# A nanobody against RnpM, residue by residue

## The two chains and the site

The target is the RNase P modulator RnpM from Amphibacillus, perhaps only one domain of it: MPKKNKKIPLRKCIITQEMKPKQELIRVVKTKDGDVFVDPSGKKNGRGAYVSHDLSIVDQAESSQSIERHFQVKAIKEVYQDLRKVIQGEDLE

The binder is a nanobody, and its starting sequence is: QVQLVESGGGLVQAGGSLRLSCTASGYISSNYIMAWYRQAPGKERELVAAIDGGGNTLYADSVKGRFTISRDNTKNTVSLQMDSLKPEDTAVYYCNAASDDDYDYKAEDFWGQGTQVTVSS

Structure prediction before any mutation:
């Protein structure tokens, strides 16, 4: 089928707990090896979590260490920087 | 594989009520966002209501105060109580189970076949 006839499914932003269409969120992934990174494609293997396309929400998440708590990992400053790049339309590469 | 089966659609007069039900086969109930979408002829599909595993809900503005989504994880069922129905609510209503990526990166999203709701003047 070249096109689905149904609406794109919802996911939940782990910061705000708001449910939104998946395309309105940025996926962050934790691999089985414990690496955490931003996944703009939504196709990388691992445990996923979704964050709103909103700089103020990313700031809130960083100051409260929400992503670190969610994934049970230590400091991930690079992830917060990469989230901001995606929101601002910059390439991560 | 998970299948979603909707029931409860039909014809009702404006101001009346219907209760839609969606039952999932297989294991999905606690890990997924369950939702109802609708599509009227000539219009795009729109979200009506959603409920997550913790009981948090989301409603489209057009149905707030009239519709209530509820979930019974022990029966793998999500329901939509529709009160004060209007002709504008006429549509095919689809049940959706949206993956909870937090537990299973390979989890799939699932859709029902739809049930017709027709509200007459």
């Amino acid at each position: 089928m070249p096109k689905k006839n149904k609406k794109i499914p919802l996911r939940k932003c782990i910061i705000t707990q708001e449910m939104k269409p998946k395309q309105e969120l940025i996926r962050v992934v934790k691999t089985k090896d414990g690496d955490v990174f931003v996944d703009p494609s939504g196709k990388k293997n691992g445990r996923g979590a979704y964050v709103s396309h909103d700089l103020s929400i990313v700031d809130q998440a960083e100051s409260s260490q929400s992503i670190e708590r969610h994934f049970q990992v230590k400091a991930i400053k690079e992830v917060y920087q990469d989230l901001r790049k995606v929101i601002q339309g910059e390439d991560l590469e | 594989q998970v299948q979603l089966v909707e029931s409860g659609g039909g014809l009702v007069q404006a101001g009346g009520s219907l209760r839609l039900s969606c039952t999932a086969s297989g294991y999905i109930s606690s890990n997924y966002i369950m939702a109802w979408y609708r599509q009227a002829p000539g219009k795009e599909r729109e979200l009506v209501a959603a409920i997550d595993g913790g009981g948090n809900t989301l409603y489209a503005d057009s149905v707030k105060g009239r519709f209530t989504i509820s979930r019974d994880n022990t029966k793998n069922t999500v329901s939509l109580q529709m009160d004060s129905l209007k002709p504008e609510d006429t549509a095919v209503y689809y049940c959706n189970a949206a993956s909870d990526d937090d537990y299973d990166y390979k989890a799939e999203d699932f859709w029902g076949q739809g049930t017709q709701v027709t509200v007459s003047s």

Everything described here, structures and outcomes alike, is computed rather than measured. Residues are numbered sequentially along each chain, not by an antibody scheme.

The site on the target centers on the strand residues Leu10, Arg11 and Lys12, with Met19 nearby. Around them lie Lys7 to Pro9, the stretch from Asn45 to Tyr50, and His70. Much of this surface is basic. In the starting model, the binder's Ile33 (CDR1) and Leu58 (CDR2) cover Met19, and Ile33 also reaches the Leu10 to Lys12 strand. The binder's Asp52 (CDR2) forms a salt bridge with Lys12, and its Asp109 (CDR3) forms one with Arg11. From the framework, Tyr37 hydrogen-bonds to the backbone of Ile8, while Arg45 and Trp111 lie against Lys7.

## CDR3 along Lys12 and Arg47

The p.Asp100Pro + p.Lys106Tyr mutant is built from the starting design. Toward the target, it is predicted to be the stronger binder, and it becomes the best design so far. Asp100 has no steady contact with the target; Pro100 lies against Lys12 and shares a backbone-to-backbone hydrogen bond with it. Position 106 has no steady contact before or after. The new contact at 100 probably helps, though the two mutations are not separated.

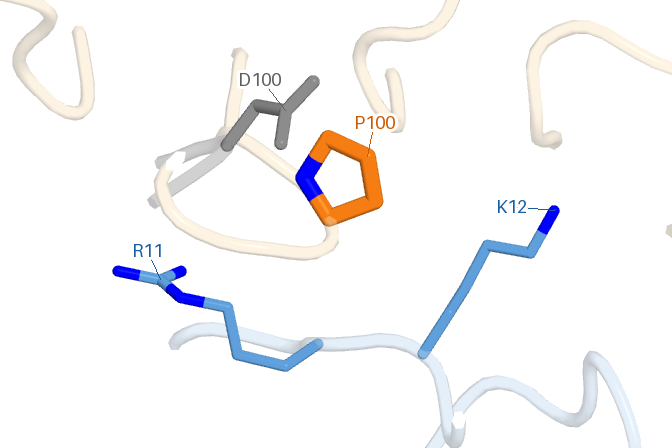
Close-up of p.Asp100Pro with the target's Arg11 and Lys12; the old side chain is gray, the new one orange and the target's residues blue. Throughout, dashed lines are the polar contacts of just the one model drawn; only those that persist from model to model count as bonds in the text.

It would seem, from the model, that p.Asp101Val + p.Tyr103Trp leaves affinity for the target lower, so the best design so far stands. Asp101 pairs with Arg47 and touches His70; Val101 only grazes Arg11, Ile14 and the Gly48 to Tyr50 stretch. Trp103 keeps Tyr103's place against Arg47. A likely reason is that valine gives up a charge pair and gains little in return.

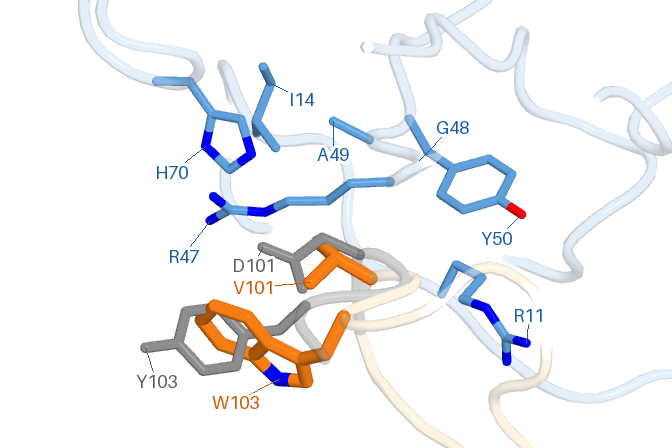
Close-up of p.Asp101Val + p.Tyr103Trp with the target's Arg47, Gly48, Tyr50 and His70.

## CDR1 and CDR2 at Met19

Next is p.Ile33Met + p.Tyr106Gln. Predicted affinity for the target: much worsened, and the mutant is set aside. Met33 still covers Leu10, Arg11 and Met19 but loses Lys12. Elsewhere, the backbone hydrogen bond from Ser99 to Arg11 disappears. Position 106 again has no steady contact. Methionine is also hydrophobic, so the contacts explain only part of so large a drop.

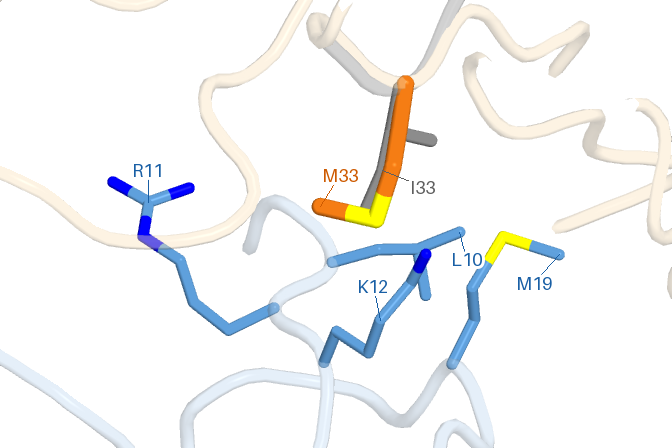
Close-up of p.Ile33Met with the target's Leu10, Arg11, Lys12 and Met19.

Computed for p.Asp52Ile + p.Leu58Glu + p.Tyr103Asp: weaker binding to the target. The best design so far is kept. Ile52 still rests on Lys12 and Met19 but cannot form Asp52's salt bridge with Lys12. Glu58 stays against Met19, where Leu58 was, and Asp103 hardly meets Arg47, which Tyr103 covers. The lost charge pair at Lys12 may contribute, but three mutations arrive together.

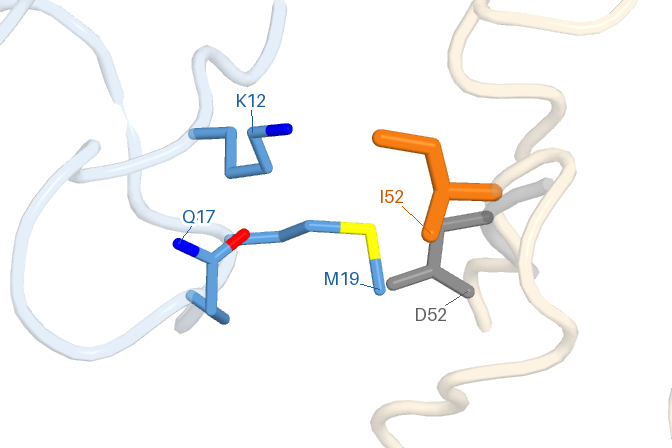
Close-up of p.Asp52Ile with the target's Lys12, Gln17 and Met19.

## CDR3 beside Pro9 and Arg11

With p.Asp109Gln, predicted binding weakens, and the mutation is not carried forward. Asp109 forms a salt bridge with the target's Arg11; Gln109 merely brushes Lys7. The hydrogen bonds of Tyr37 to Ile8 and Pro100 to Lys12 also go, as does Asp101's salt bridge with Arg47. Glutamine is polar but uncharged, which probably costs the pairing with Arg11.

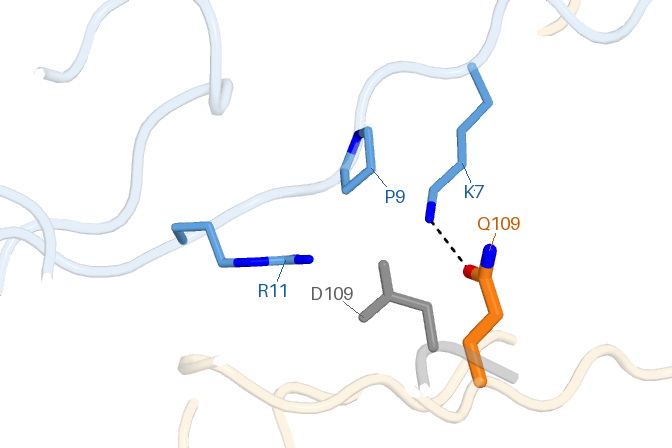
Close-up of p.Asp109Gln with the target's Lys7, Pro9 and Arg11.

Predicted binding to the target after p.Asp109Ser: reduced, tentatively. The best design so far remains in place. Ser109 sits against Pro9 but no longer pairs with Arg11, and the contacts of Leu58 with Met19 and Asp101 with His70 are lost. As with glutamine, the missing negative charge is the likeliest reason.

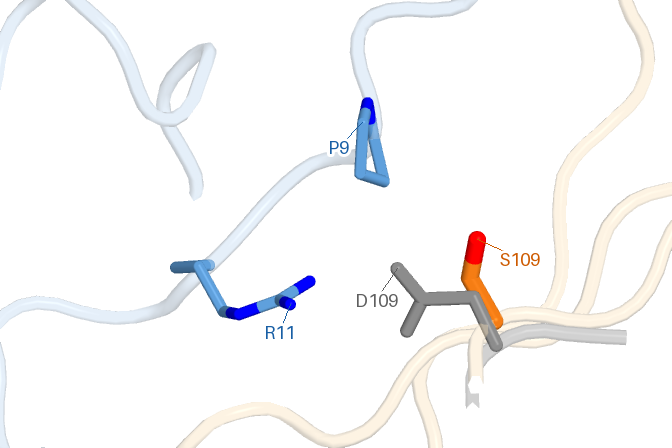
Close-up of p.Asp109Ser with the target's Pro9 and Arg11.

The p.Ile33Gln + p.Asn56Val + p.Asp109Tyr mutant is built from the same best design so far. Toward the target, it is predicted to be a much weaker binder, and it goes no further. The model does not place it reliably, so its new contacts cannot be read. What is at stake is clearer: Ile33's cover over Leu10 to Lys12 and Met19, and Asp109's salt bridge with Arg11. Asn56 has only a slight contact with Met19. Replacing a hydrophobic residue and an acid at once plausibly hurts, but the shares are unknown.

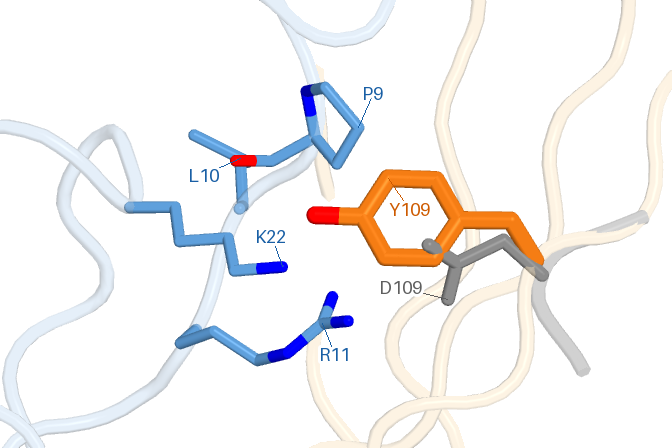
Close-up of p.Asp109Tyr, laid onto the earlier design's pose, with the target's Pro9, Leu10, Arg11 and Lys22.

## CDR2 and CDR3 around Lys12

It would seem, by prediction, that p.Asp52Glu leaves affinity for the target higher, and this mutant becomes the best design so far. Glu52 keeps both the salt bridge with Lys12 and the contact with Met19. Asp101 shifts, exchanging its salt bridge with Arg47 for one with Arg27 and hydrogen-bonding to the backbone of Gly48. The backbone hydrogen bonds from Ser99 and Pro100 are lost. Keeping an acid at 52 fits the basic Lys12, but the contacts do not settle why the longer one gains.

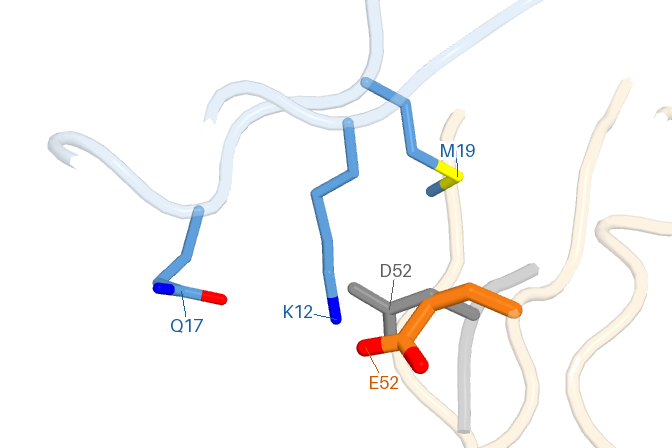
Close-up of p.Asp52Glu with the target's Lys12, Gln17 and Met19.

Next is p.Glu52Asp + p.Ser99Asp + p.Asp101Tyr. Predicted affinity for the target: improved, making this the best design so far. Asp52 retains the salt bridge with Lys12. Asp99 hydrogen-bonds to Arg11 through its backbone, where Ser99 makes only slight contact. Tyr101 gives up Asp101's links to Arg27, Gly48 and Tyr50, and instead lies against Lys12, Ile14 and His70 and hydrogen-bonds to Gln17. Pro100 regains its backbone bond with Lys12. Tyrosine's broad aromatic surface may help, though no single mutation can be credited.

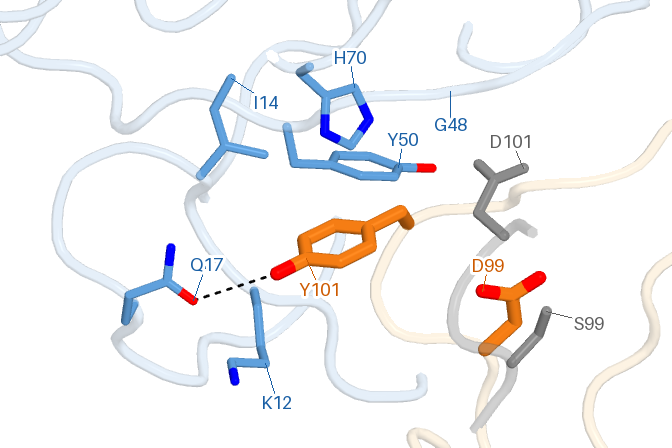
Close-up of p.Asp101Tyr + p.Ser99Asp, the old binder laid onto the new pose, with the target's Lys12, Ile14, Gln17, Gly48, Tyr50 and His70.

Computed for p.Pro100Asp: weaker binding to the target. Pro100 therefore stays in the best design so far. Asp100 keeps the backbone-to-backbone hydrogen bond with Lys12 and still lies against it. An acid beside a lysine looks reasonable on charge alone, and the contacts do not explain the loss.

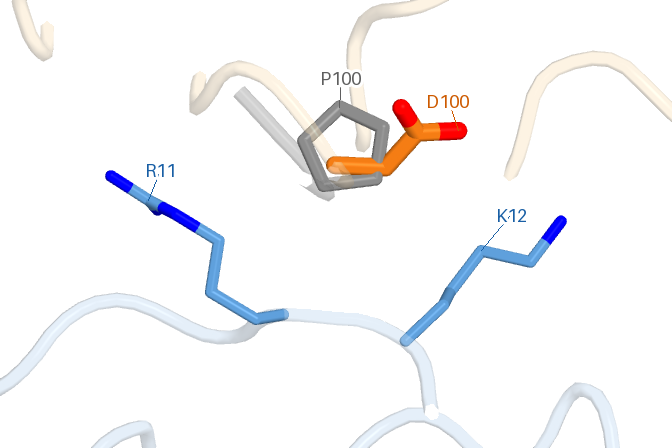
Close-up of p.Pro100Asp with the target's Arg11 and Lys12.

With p.Ile33Tyr + p.Asp102Asn, predicted binding weakens greatly, and the best design so far is unchanged. The mutant's pose is too uncertain to interpret. Before mutation, Ile33 covers Leu10 to Lys12 and Met19, while Asp102 forms a salt bridge with Arg11 and hydrogen bonds with Gly48 and Tyr50. Asparagine lacks the charge for that salt bridge, a plausible part of the loss alongside the change at 33.

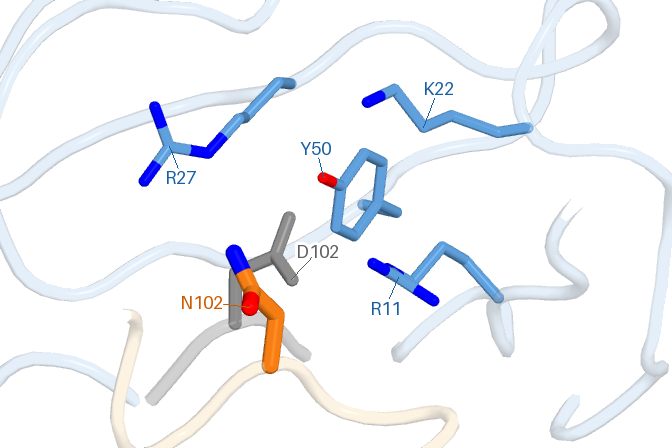
Close-up of p.Asp102Asn with the target's Arg11, Lys22, Arg27 and Tyr50.

## CDR3 from Arg47 to Lys32

Predicted binding to the target after p.Tyr105Lys: reduced, tentatively. Tyr105 is retained. It rests on Lys32, Asn45 and Gly46; Lys105 turns to Lys43 and Asn45, hydrogen-bonding to the backbone of Lys43. Asp102 gains a salt bridge with Lys22, yet the prediction still falls. Losing the aromatic surface over Lys32 and Gly46 is a likely cause.

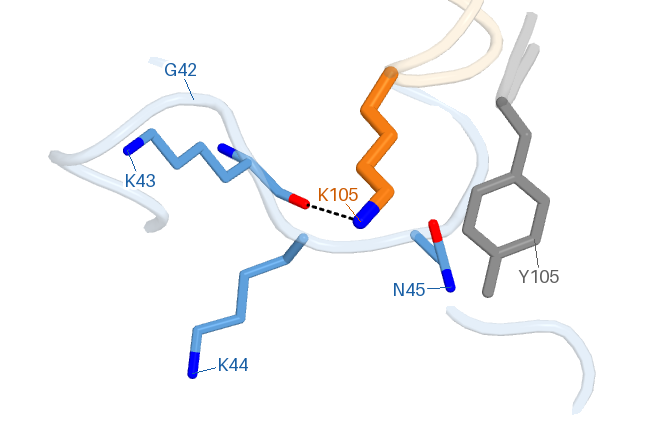
Close-up of p.Tyr105Lys, the old binder laid onto the new pose, with the target's Gly42, Lys43, Lys44 and Asn45.

The p.Ala50Phe + p.Tyr101Lys + p.Tyr105Phe mutant is built from the best design so far. Toward the target, it is predicted to be a much weaker binder, and it is dropped. No dependable pose emerges. Ala50 makes only slight contact with Leu10 and Met19, whereas Tyr101 and Tyr105 both have substantial contacts. Lys101 would bring a positive charge to the region of Lys12, which may hurt, but the three mutations cannot be told apart.

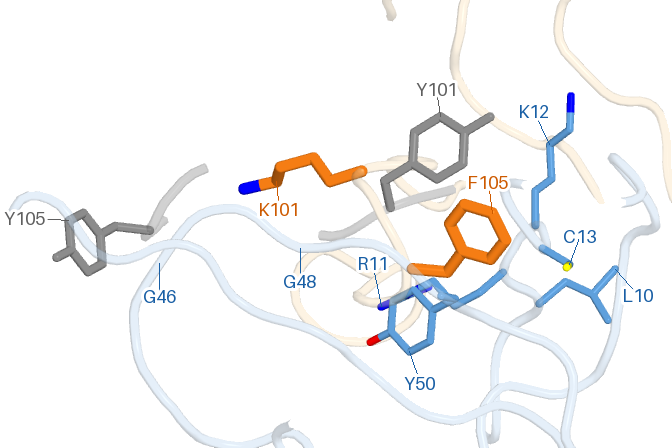
Close-up of p.Tyr101Lys + p.Tyr105Phe, laid onto the earlier design's pose, with the target's Leu10, Lys12, Gly46 and Tyr50.

It would seem, in the model, that p.Pro100Asp + p.Tyr101Asp leaves affinity for the target much lower, so neither mutation is kept. Asp100 now hydrogen-bonds to the backbone of Lys12 through its side chain. Asp101 forms a salt bridge with Arg47 but abandons Lys12, Ile14, Gln17 and His70. Tyr105 also loses Lys32 and Gly46. Since p.Pro100Asp alone gives a smaller drop, losing the aromatic Tyr101 probably adds to the damage.

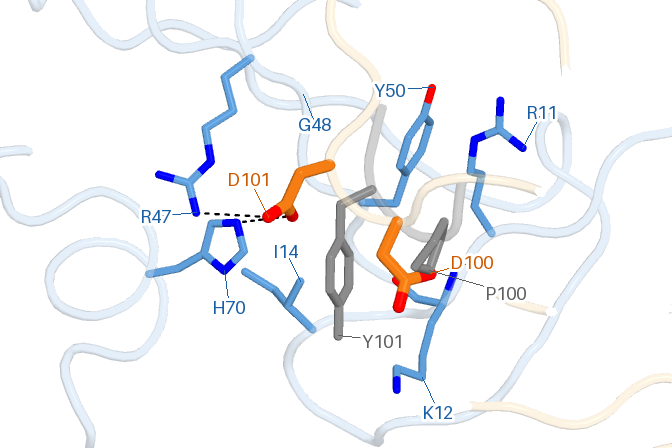
Close-up of p.Tyr101Asp + p.Pro100Asp with the target's Lys12, Ile14, Arg47 and His70.

Next is p.Asp99Ala + p.Pro100Asp + p.Tyr105Asp. Predicted affinity for the target: much worsened, leaving the best design so far as it was. Ala99 preserves the backbone hydrogen bond to Arg11, and Asp100 preserves the contacts with Lys12. Asp105, however, only skims Arg27 and leaves Lys32, Asn45 and Gly46. Tyr37 loses its hydrogen bond to Ile8. The small acid cannot replace tyrosine's aromatic surface, a probable contributor beside the known cost of p.Pro100Asp.

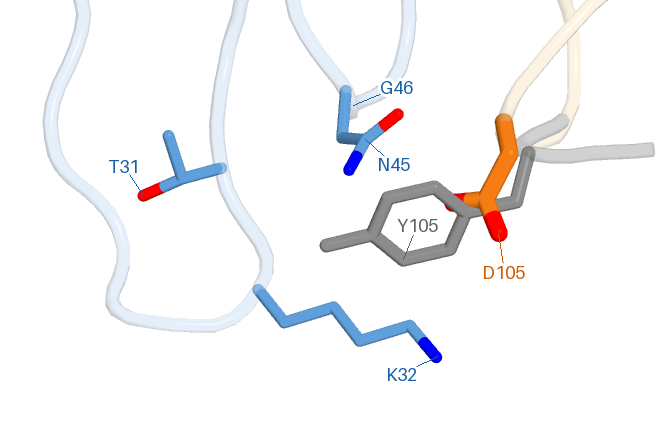
Close-up of p.Tyr105Asp with the target's Thr31, Lys32, Asn45 and Gly46.

Computed for p.Ala98Val + p.Asp102Gly: much weaker binding to the target. The best design so far holds its place. Val98, like Ala98, has only slight contacts with the Leu10 and Arg11 strand. Gly102 makes a backbone hydrogen bond to Arg27 but loses Asp102's links to Arg11, Gly48 and Tyr50. Glycine has no charged side chain to pair with Arg11, which probably matters, though Val98 is not tested separately.

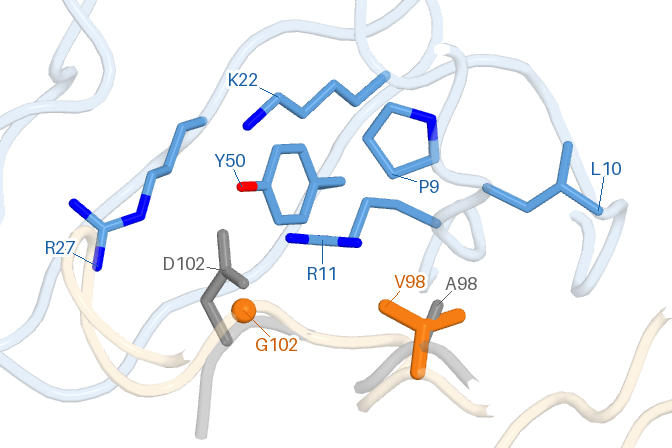
Close-up of p.Asp102Gly + p.Ala98Val with the target's Leu10, Arg11, Arg27 and Tyr50.

With p.Pro100Trp + p.Tyr103Glu, predicted binding weakens greatly, and the mutant is not adopted. Trp100 still lies against Lys12 but loses the backbone hydrogen bond. Glu103 scarcely meets Arg47, against which Tyr103 rests and hydrogen-bonds. Tyr101 also pulls away from Lys12 and Ile14. Tryptophan's bulk may disturb its neighbors, but the effects of the two mutations remain mixed.

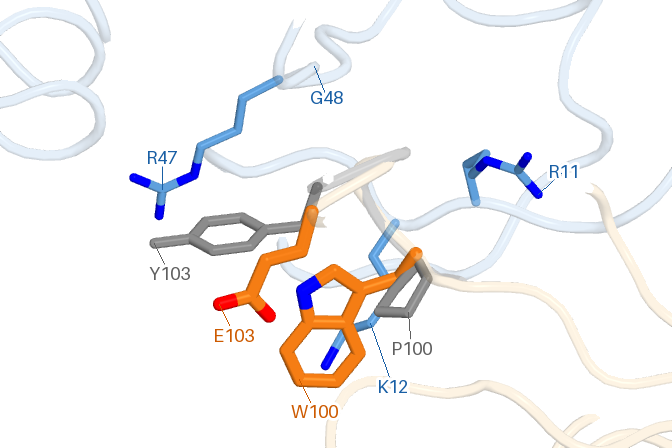
Close-up of p.Pro100Trp + p.Tyr103Glu with the target's Arg11, Lys12, Arg47 and Gly48.

Predicted binding to the target after p.Tyr103His + p.Tyr105Asp + p.Asp109Asn: sharply reduced, tentatively. The best design so far is again retained. His103 has only faint contact with Gly46 and Arg47, and Asp105 with Gly46. Asn109 stays against Pro9 but loses the salt bridge with Arg11. The uncharged asparagine probably accounts for part of the drop, with two tyrosines lost at the same time.

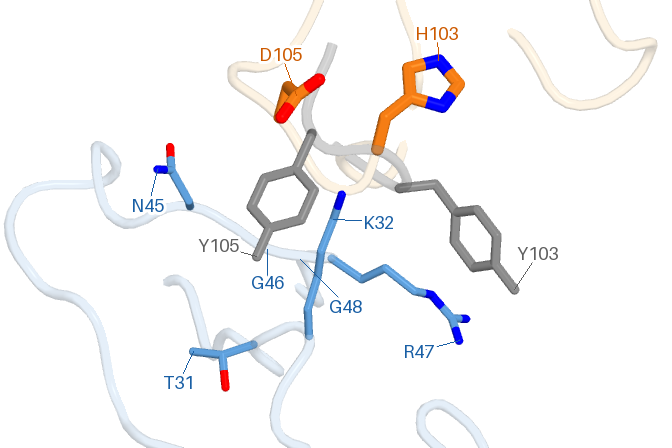
Close-up of p.Tyr105Asp + p.Tyr103His with the target's Lys32, Asn45, Gly46 and Arg47.

## The assembled interface

The overall best is the mutant that brought in Asp99 and Tyr101 and returned position 52 to aspartate. It differs from the starting design by p.Ser99Asp, p.Asp100Pro, p.Asp101Tyr and p.Lys106Tyr. It is predicted to bind far better than the start, with moderate confidence in the modelled interface. Its sequence is: QVQLVESGGGLVQAGGSLRLSCTASGYISSNYIMAWYRQAPGKERELVAAIDGGGNTLYADSVKGRFTISRDNTKNTVSLQMDSLKPEDTAVYYCNAADPYDYDYYAEDFWGQGTQVTVSS

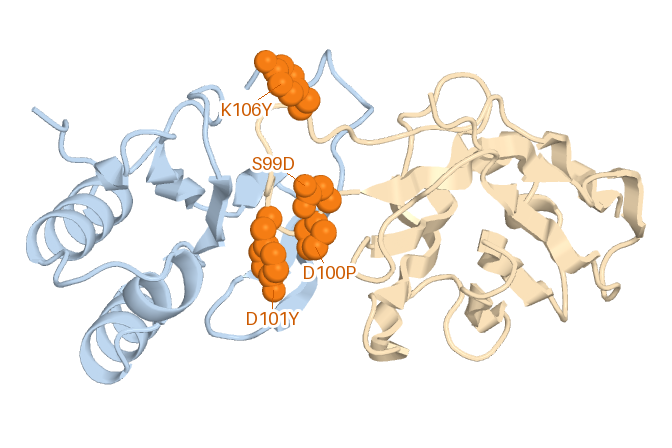
The whole final complex, target pale blue and binder pale orange, with the side chains that differ from the start as orange spheres.

## What this target wants from a binder

The predictions favor acids facing the target's basic strand. Position 109 is the clearest case: Asp pairs with Arg11, and the neutral Gln and Ser each weaken predicted binding on their own. Position 52 favors an acid opposite Lys12; Glu helps in one background, while the final design carries Asp. Asp102 also appears valuable, but its replacements were only tested in company.

Beside those charges, the predictions favor a hydrophobic residue at 33, with Ile the best seen, and Leu58 over Met19. Support for both comes only from combined mutations.

In CDR3, Pro100 is favored over Asp by a direct comparison, even though the contacts do not show why. Aromatic side chains suit the outer part of the loop: Tyr101 by Lys12, Ile14 and His70, Tyr103 by Arg47, and Tyr105 by Lys32, Asn45 and Gly46. Only Tyr105 has a single-mutation test, against Lys; the evidence for the other two is mixed with neighboring changes.

What to avoid, on these predictions, is neutralizing Asp109, putting lysine at 105, or assuming that an acid suits every position near a basic residue. Asp100 argues against that last idea directly, and the acids tried at 101, 103 and 105 late in the run point the same way, less certainly.